# Designing a minibinder against a Nocardia HTH hxlR-type domain-containing protein

Target sequence: MPASGSPGCPIETGIELLRRRWTAHLLLALLHGPRSYQELSADIPGISDKVLAERLALLTASGIVDRDRRADFPPRVRYSLSGRATGLVRVLESLRSWDDTDHDGG

Starting binder sequence: PPERFIELLENEEFARNAREFAKTPESREFLRDLLMDLYFMMNPDARDEEAPRRLVRRFMERIRRQ

This is the structural model for those sequences.
């Protein structure tokens, strides 16, 4: 049995994420609040359903994204940045804040 | 030219928040991947993966020391 209990090695997983180029886009989309699968698909033009589903599964398994399917009516799956990802939220917010002020020269 | 990406990595608020996030092997690996994605979002015509990998590696080492 694998000693890590995690699928694949970190190097392999990192290469897959880089080749797909959508992880940062997905996380920035989730920064605005909970999103359905359809909303995420619309926010990331060119992403296939297979890639989006795989990415969401990886982020959910890592604890960075929460999948919630019990609160809404009609019941729908919604994705959000988890409370355990508070540090990541701050990283993403500081990126956004920096980008908003960059056009003023700094 | 990756000037905008370098400016992000030199931003003190970003670096501070990155350091606070990247305290585990898993979060450090995730941050590396995120930074590579951000580079190619900022530089969509770029084909060279080695230059951003070096920038990201130096950044990750810098925030680990702090």

All structures and outcomes here came from computational prediction, and none was measured experimentally.

## L8->V, L38->T, F40->Y and M41->W

These changes lowered predicted affinity relative to the starting design, which remained the reference. Binder L8 and L38 had both touched target L95, while binder M41 lay against target A24 and H25. The variant could not be placed reliably. Shortening the leucines while enlarging the methionine may have spoiled the fit.

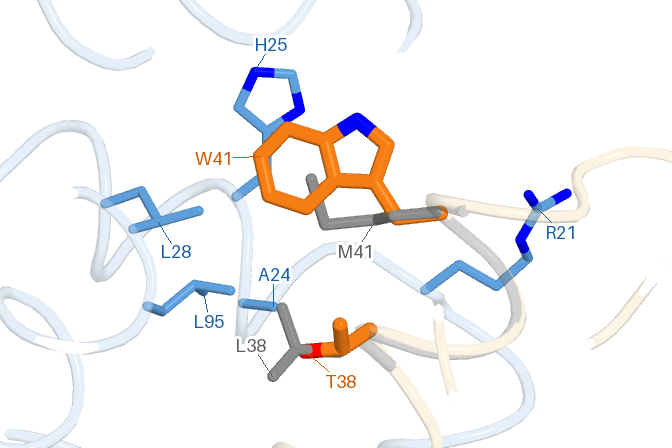
M41->W and L38->T overlaid on the reference pose, with old side chains gray, new ones orange and target residues, including A24, H25 and L95, blue. Here and below, any dashes link polar atoms that lie close in one sampled model; the text follows the consensus of the predictions, so the two can differ.

## N17->D, F21->Y, M36->V and M42->L

Predicted affinity was far lower for this variant. In the reference, binder N17 hydrogen-bonded to target S94 and the R90 backbone, binder F21 covered target G87, L88 and V91, and binder M42 met target W98. No dependable binding mode emerged, so contacts could not explain why these fairly conservative changes cost so much.

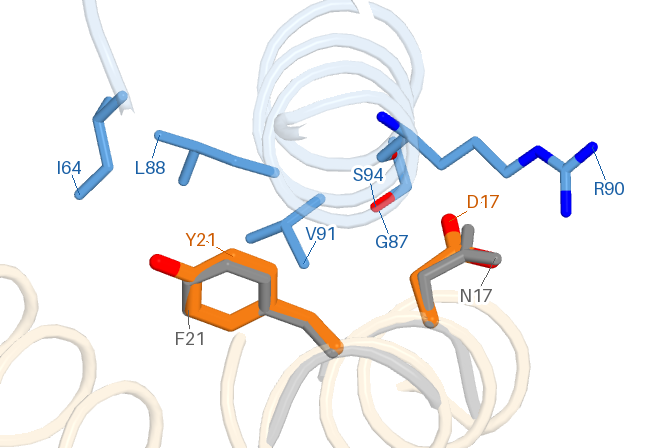
F21->Y and N17->D overlaid on the reference pose near target G87, L88, R90, V91 and S94.

## F21->M, E29->L and M41->Q

This combination gave lower predicted affinity. Binder M21 kept the phenylalanine's partners, but binder Q41 exchanged packing against target A24 and H25 for a hydrogen bond to target R19. The binder shifted, and its F30 left target L27, L59 and I64 for I11. Leaving that hydrophobic patch probably outweighed the new contacts.

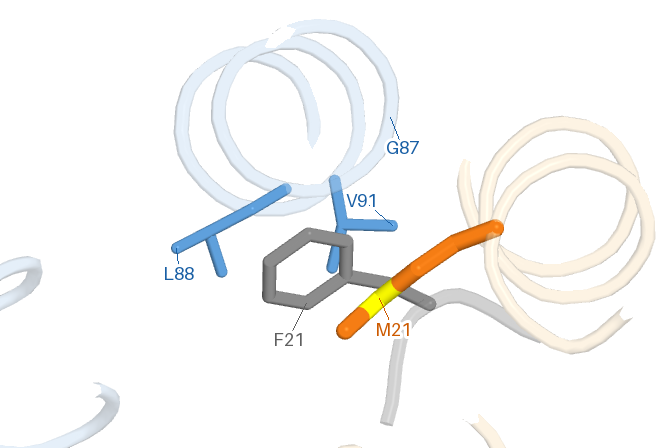
F21->M beside target G87, L88 and V91.

## R4->Y, E13->V, L34->T and M42->I

Together these changes left predicted affinity much lower, with the binder's placement uncertain. Binder R4 had formed salt bridges with target D99 and D102, which neutral tyrosine cannot make. Threonine also offered less nonpolar surface where binder L34 had met target A24. Either loss could have contributed.

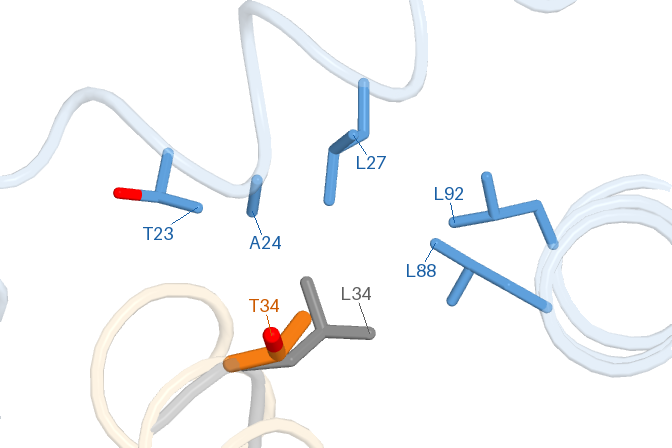
L34->T overlaid on the reference pose near target T23, A24 and L27.

## R4->E, F14->A and D33->Q

The variant had far lower predicted affinity and no reliable pose. Glutamate at binder position 4 would probably repel target D99 and D102, while alanine removed the binder F14 ring that had covered target V91 and L95. Binder D33 had lacked a consistent partner.

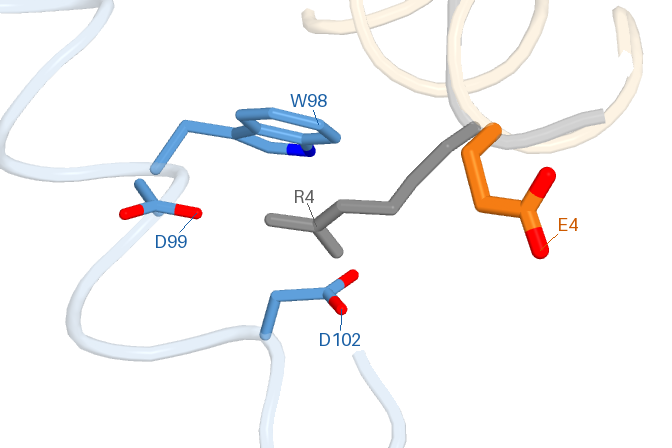
R4->E overlaid on the reference pose near target W98, D99 and D102.

## F14->H, A18->S, F40->Y and M41->Q

Predicted affinity again fell steeply, and the complex could not be modelled with confidence. Binder A18 and F40 had only grazed the target, whereas binder F14 and M41 had rested firmly against it. All four replacements were more polar, which plausibly suited target V91, L95 and A24 poorly.

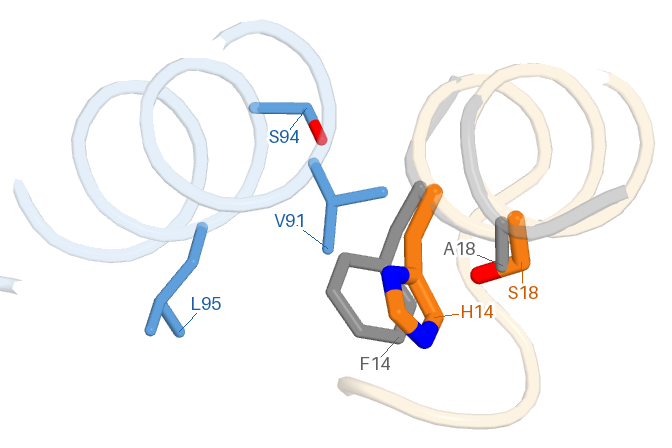
F14->H and A18->S overlaid on the reference pose near target V91, S94 and L95.

## E7->S, E12->K, L38->I and D45->R

Predicted affinity was higher, and this variant became the reference. Binder E7, in the first helix, had held a negative charge near target D102. Serine removed that charge and both packed against and hydrogen-bonded to target W98. Binder I38 kept contact with target L95 but lost A24, and binder K12 and R45 had no lasting partners. Trading repulsion for a hydrogen bond was a likely explanation, although the serine was never tested alone.

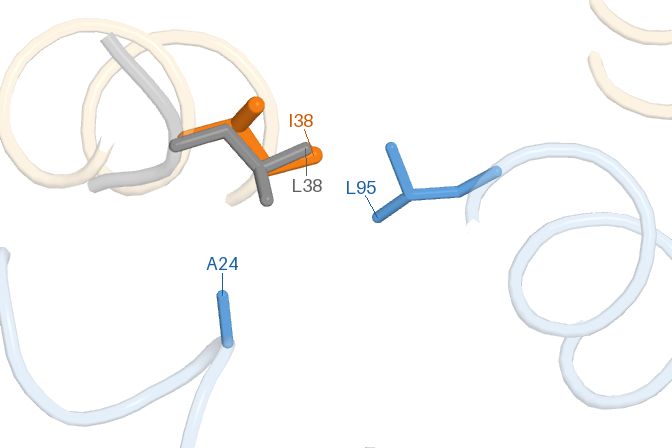
L38->I beside target A24 and L95.

## F14->L, F21->M and D37->E

Against the new reference, predicted affinity was far lower. Binder D37, in the third helix, had hydrogen-bonded to the backbone of target W22, T23 and A24. Such bonds demand precise geometry, so glutamate may have been too long. The second helix also lost two aromatic rings, and without a trustworthy pose the cause remained open.

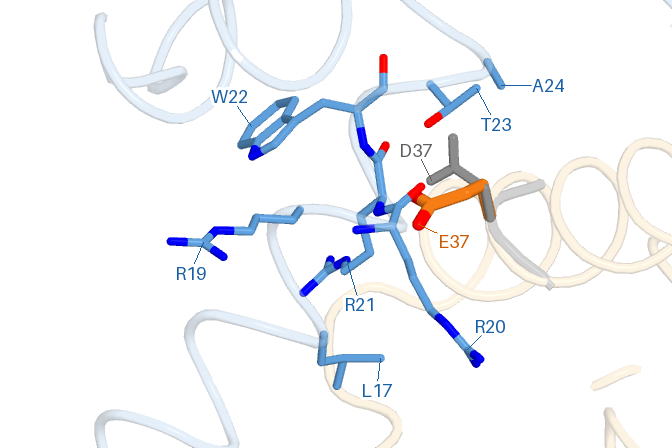
D37->E overlaid on the reference pose near target R21, W22, T23 and A24.

## F14->Y, F30->D, L34->Q and M42->D

These changes sharply lowered predicted affinity and left the binding mode unresolved. Binder F30 had sat among target L27, L59, I64 and L88, with binder L34 on target A24 and binder M42 on target W98. Burying charged or polar groups there would probably cost hydration with little in return.

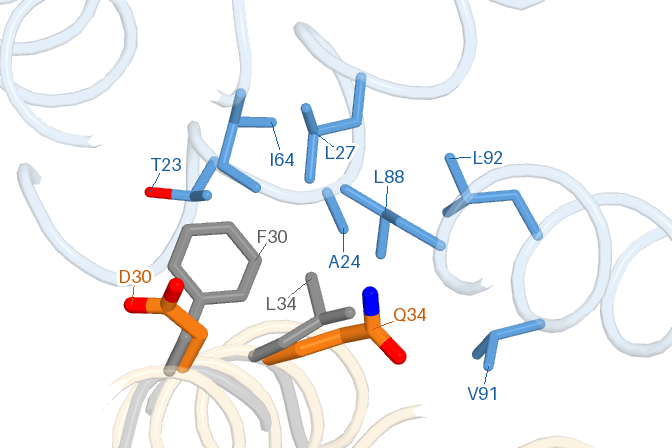
F30->D and L34->Q overlaid on the reference pose near target A24, L27, I64 and L88.

## F21->Y and D33->G

This pair raised predicted affinity and was carried into the reference. Binder Y21 retained the ring's contacts with target G87, L88 and V91, while binder G33, like the aspartate before it, only brushed target R20. The contacts did not explain the gain or show which change produced it.

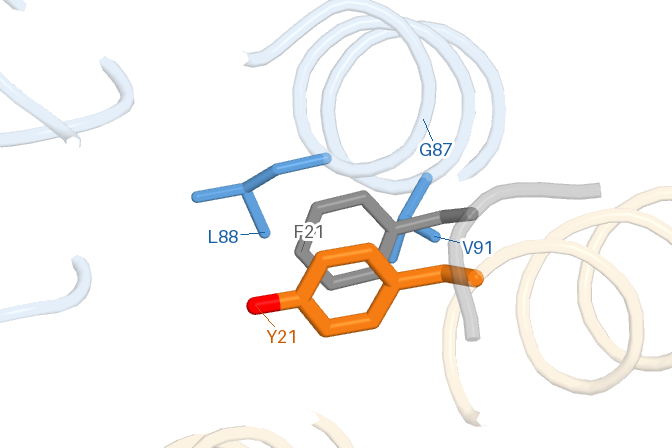
F21->Y beside target G87, L88 and V91.

## F30->Y and D37->E

Predicted affinity dropped far below that of the reference. The binder moved, and its Y30 left target L27, L59 and I64 for P10 and I11, keeping L88 and hydrogen-bonding to the I11 backbone. Binder E37 lost the backbone bonds to target T23 and A24 and met target I15 instead. Binder L34 and M41 both lost target A24. The original pose apparently could not accommodate the added hydroxyl, the longer acid, or both.

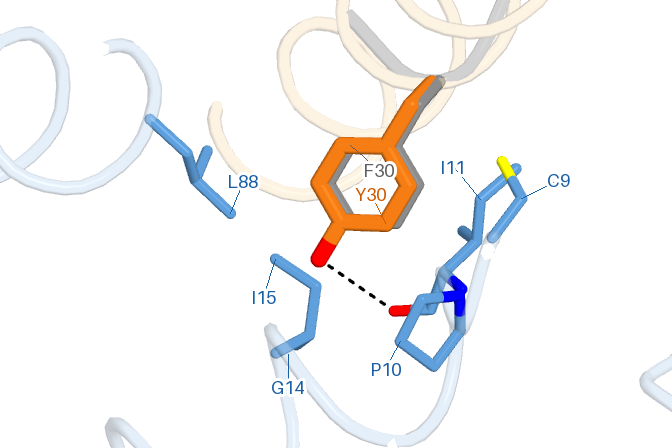
F30->Y near target P10, I11 and L88, with the old binder overlaid on the new pose.

## L8->P, R45->K and E49->L

Much lower predicted affinity followed, with no convincing placement of the binder. Of these binder residues, only L8 had steadily engaged the target, at its L95 and W98. Proline lacks the backbone hydrogen-bond donor that a helix needs, so it may have distorted the first helix as well as removing that packing.

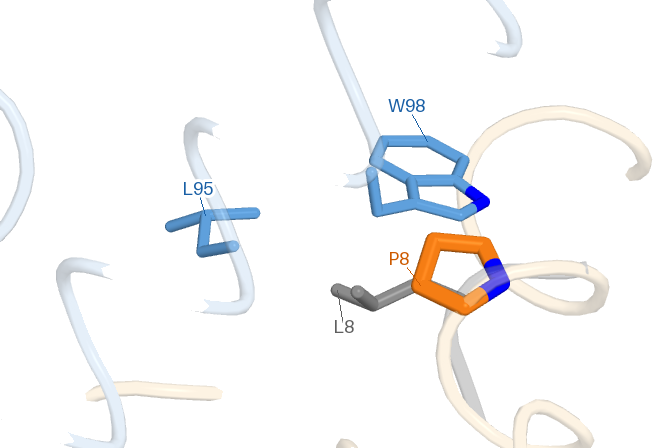
L8->P overlaid on the reference pose near target L95 and W98.

## L8->S, N11->Y and E49->L

Here too, predicted affinity was far lower. Binder S8 scarcely reached target L95 and W98, and binder Y11 lost the asparagine's contact with that tryptophan. The hydrogen bond from binder S7 and packing from binder M42 to target W98 also disappeared. A new contact between binder L49 and target L17 evidently did not compensate.

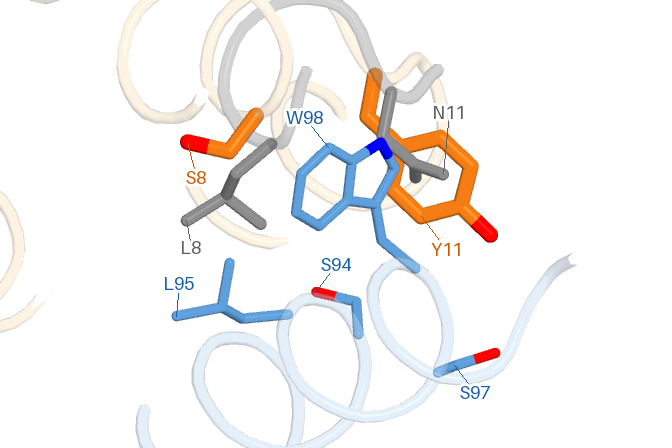
L8->S and N11->Y beside target S94, L95 and W98.

## F14->Q, M42->F and P44->A

This variant showed a large fall in predicted affinity, and its pose was uncertain. Binder F14 had spanned target V91, S94 and L95, a mostly nonpolar surface that glutamine would probably cover poorly. A rigid ring at binder position 42, beside target W98, or loss of the loop proline could also have mattered.

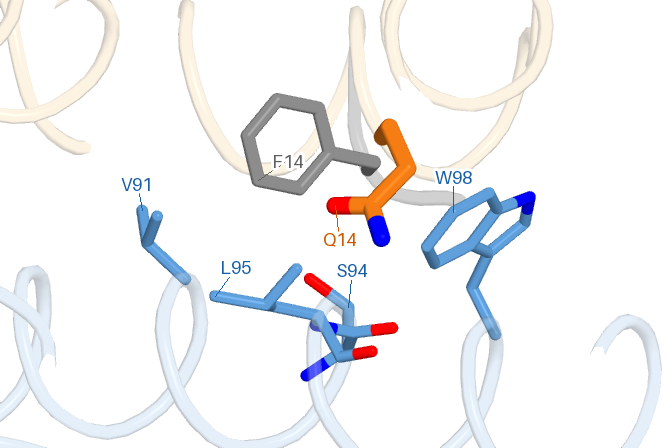
F14->Q overlaid on the reference pose near target V91, S94 and L95.

## F30->H and L34->H

The two histidines made predicted affinity much lower, and no reliable complex was obtained. Binder F30 had occupied the patch formed by target L27, L59, I64 and L88, with binder L34 a helical turn away on target A24. Histidine is aromatic but polar, suggesting that this region needed hydrophobicity more than simply a ring.

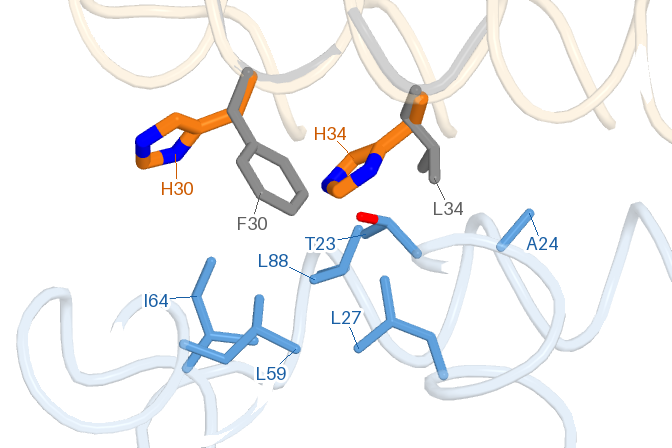
F30->H and L34->H overlaid on the reference pose near target A24, L27, L59, I64 and L88.

## N17->D, M36->V and M42->L

Predicted affinity was higher with these changes, and they were kept. Binder D17 retained packing with target R90 and V91 and the hydrogen bond to S94, but lost the bond to the R90 backbone. Its charge may have complemented that arginine, although no salt bridge was modelled. Binder L42 still met target W98, and binder V36 had no regular partner, so the contacts offered no clear explanation.

The same changes, together with F21->Y, had greatly lowered predicted affinity in the starting design. Their effect therefore appeared to depend on the other changes adopted since.

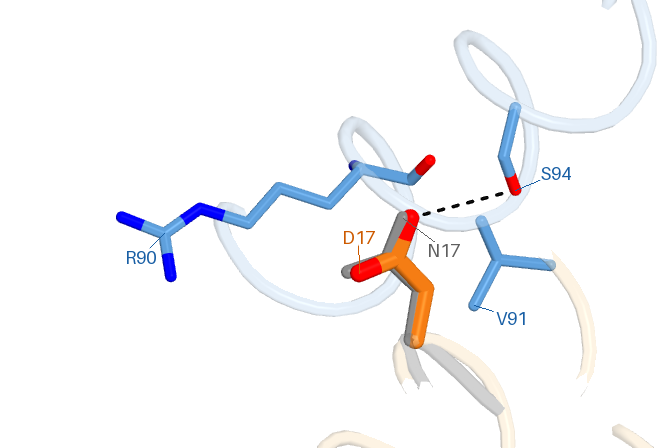
N17->D beside target R90, V91 and S94.

## The final design and what the predictions favored

The last variant was the best overall, with a confidently modelled interface and far higher predicted affinity than the start. It carried E7->S, E12->K, N17->D, F21->Y, D33->G, M36->V, L38->I, M42->L and D45->R.

Final binder sequence: PPERFISLLENKEFARDAREYAKTPESREFLRGLLVDIYFMLNPRARDEEAPRRLVRRFMERIRRQ

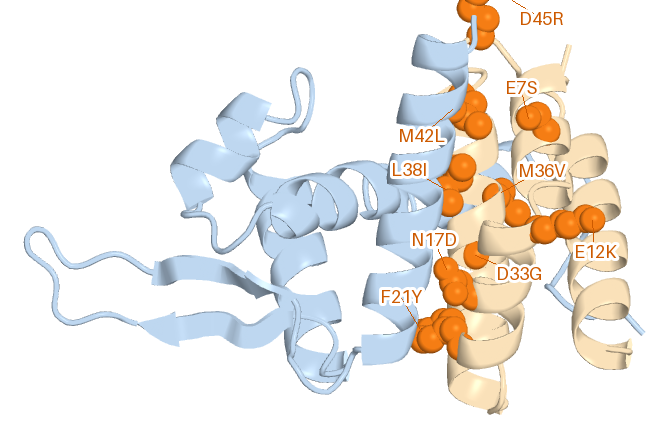
The final complex, with the target pale blue, the binder pale orange and side chains that differ from the start as orange spheres.

Around target W98, the predictions favored leucines at binder positions 8 and 42 and a small neutral hydrogen-bonding residue at 7, with binder R4 facing target D99 and D102. Along target G87 to L95, they favored binder F14, an aromatic ring at 21, an aliphatic residue at 38 and a hydrogen-bond partner for target S94 at 17. In the binder's third helix, they favored F30 on the target's leucine-rich patch, nonpolar L34 and M41 over target A24, and the short D37 against the target backbone.

The predictions disfavored variants that put polar groups at binder positions 8, 14, 30 or 34, removed the positive charge at 4, lengthened the acid at 37 or placed proline in the first helix. Because changes always came in groups, each preference was an inference, to be checked again in any new sequence background.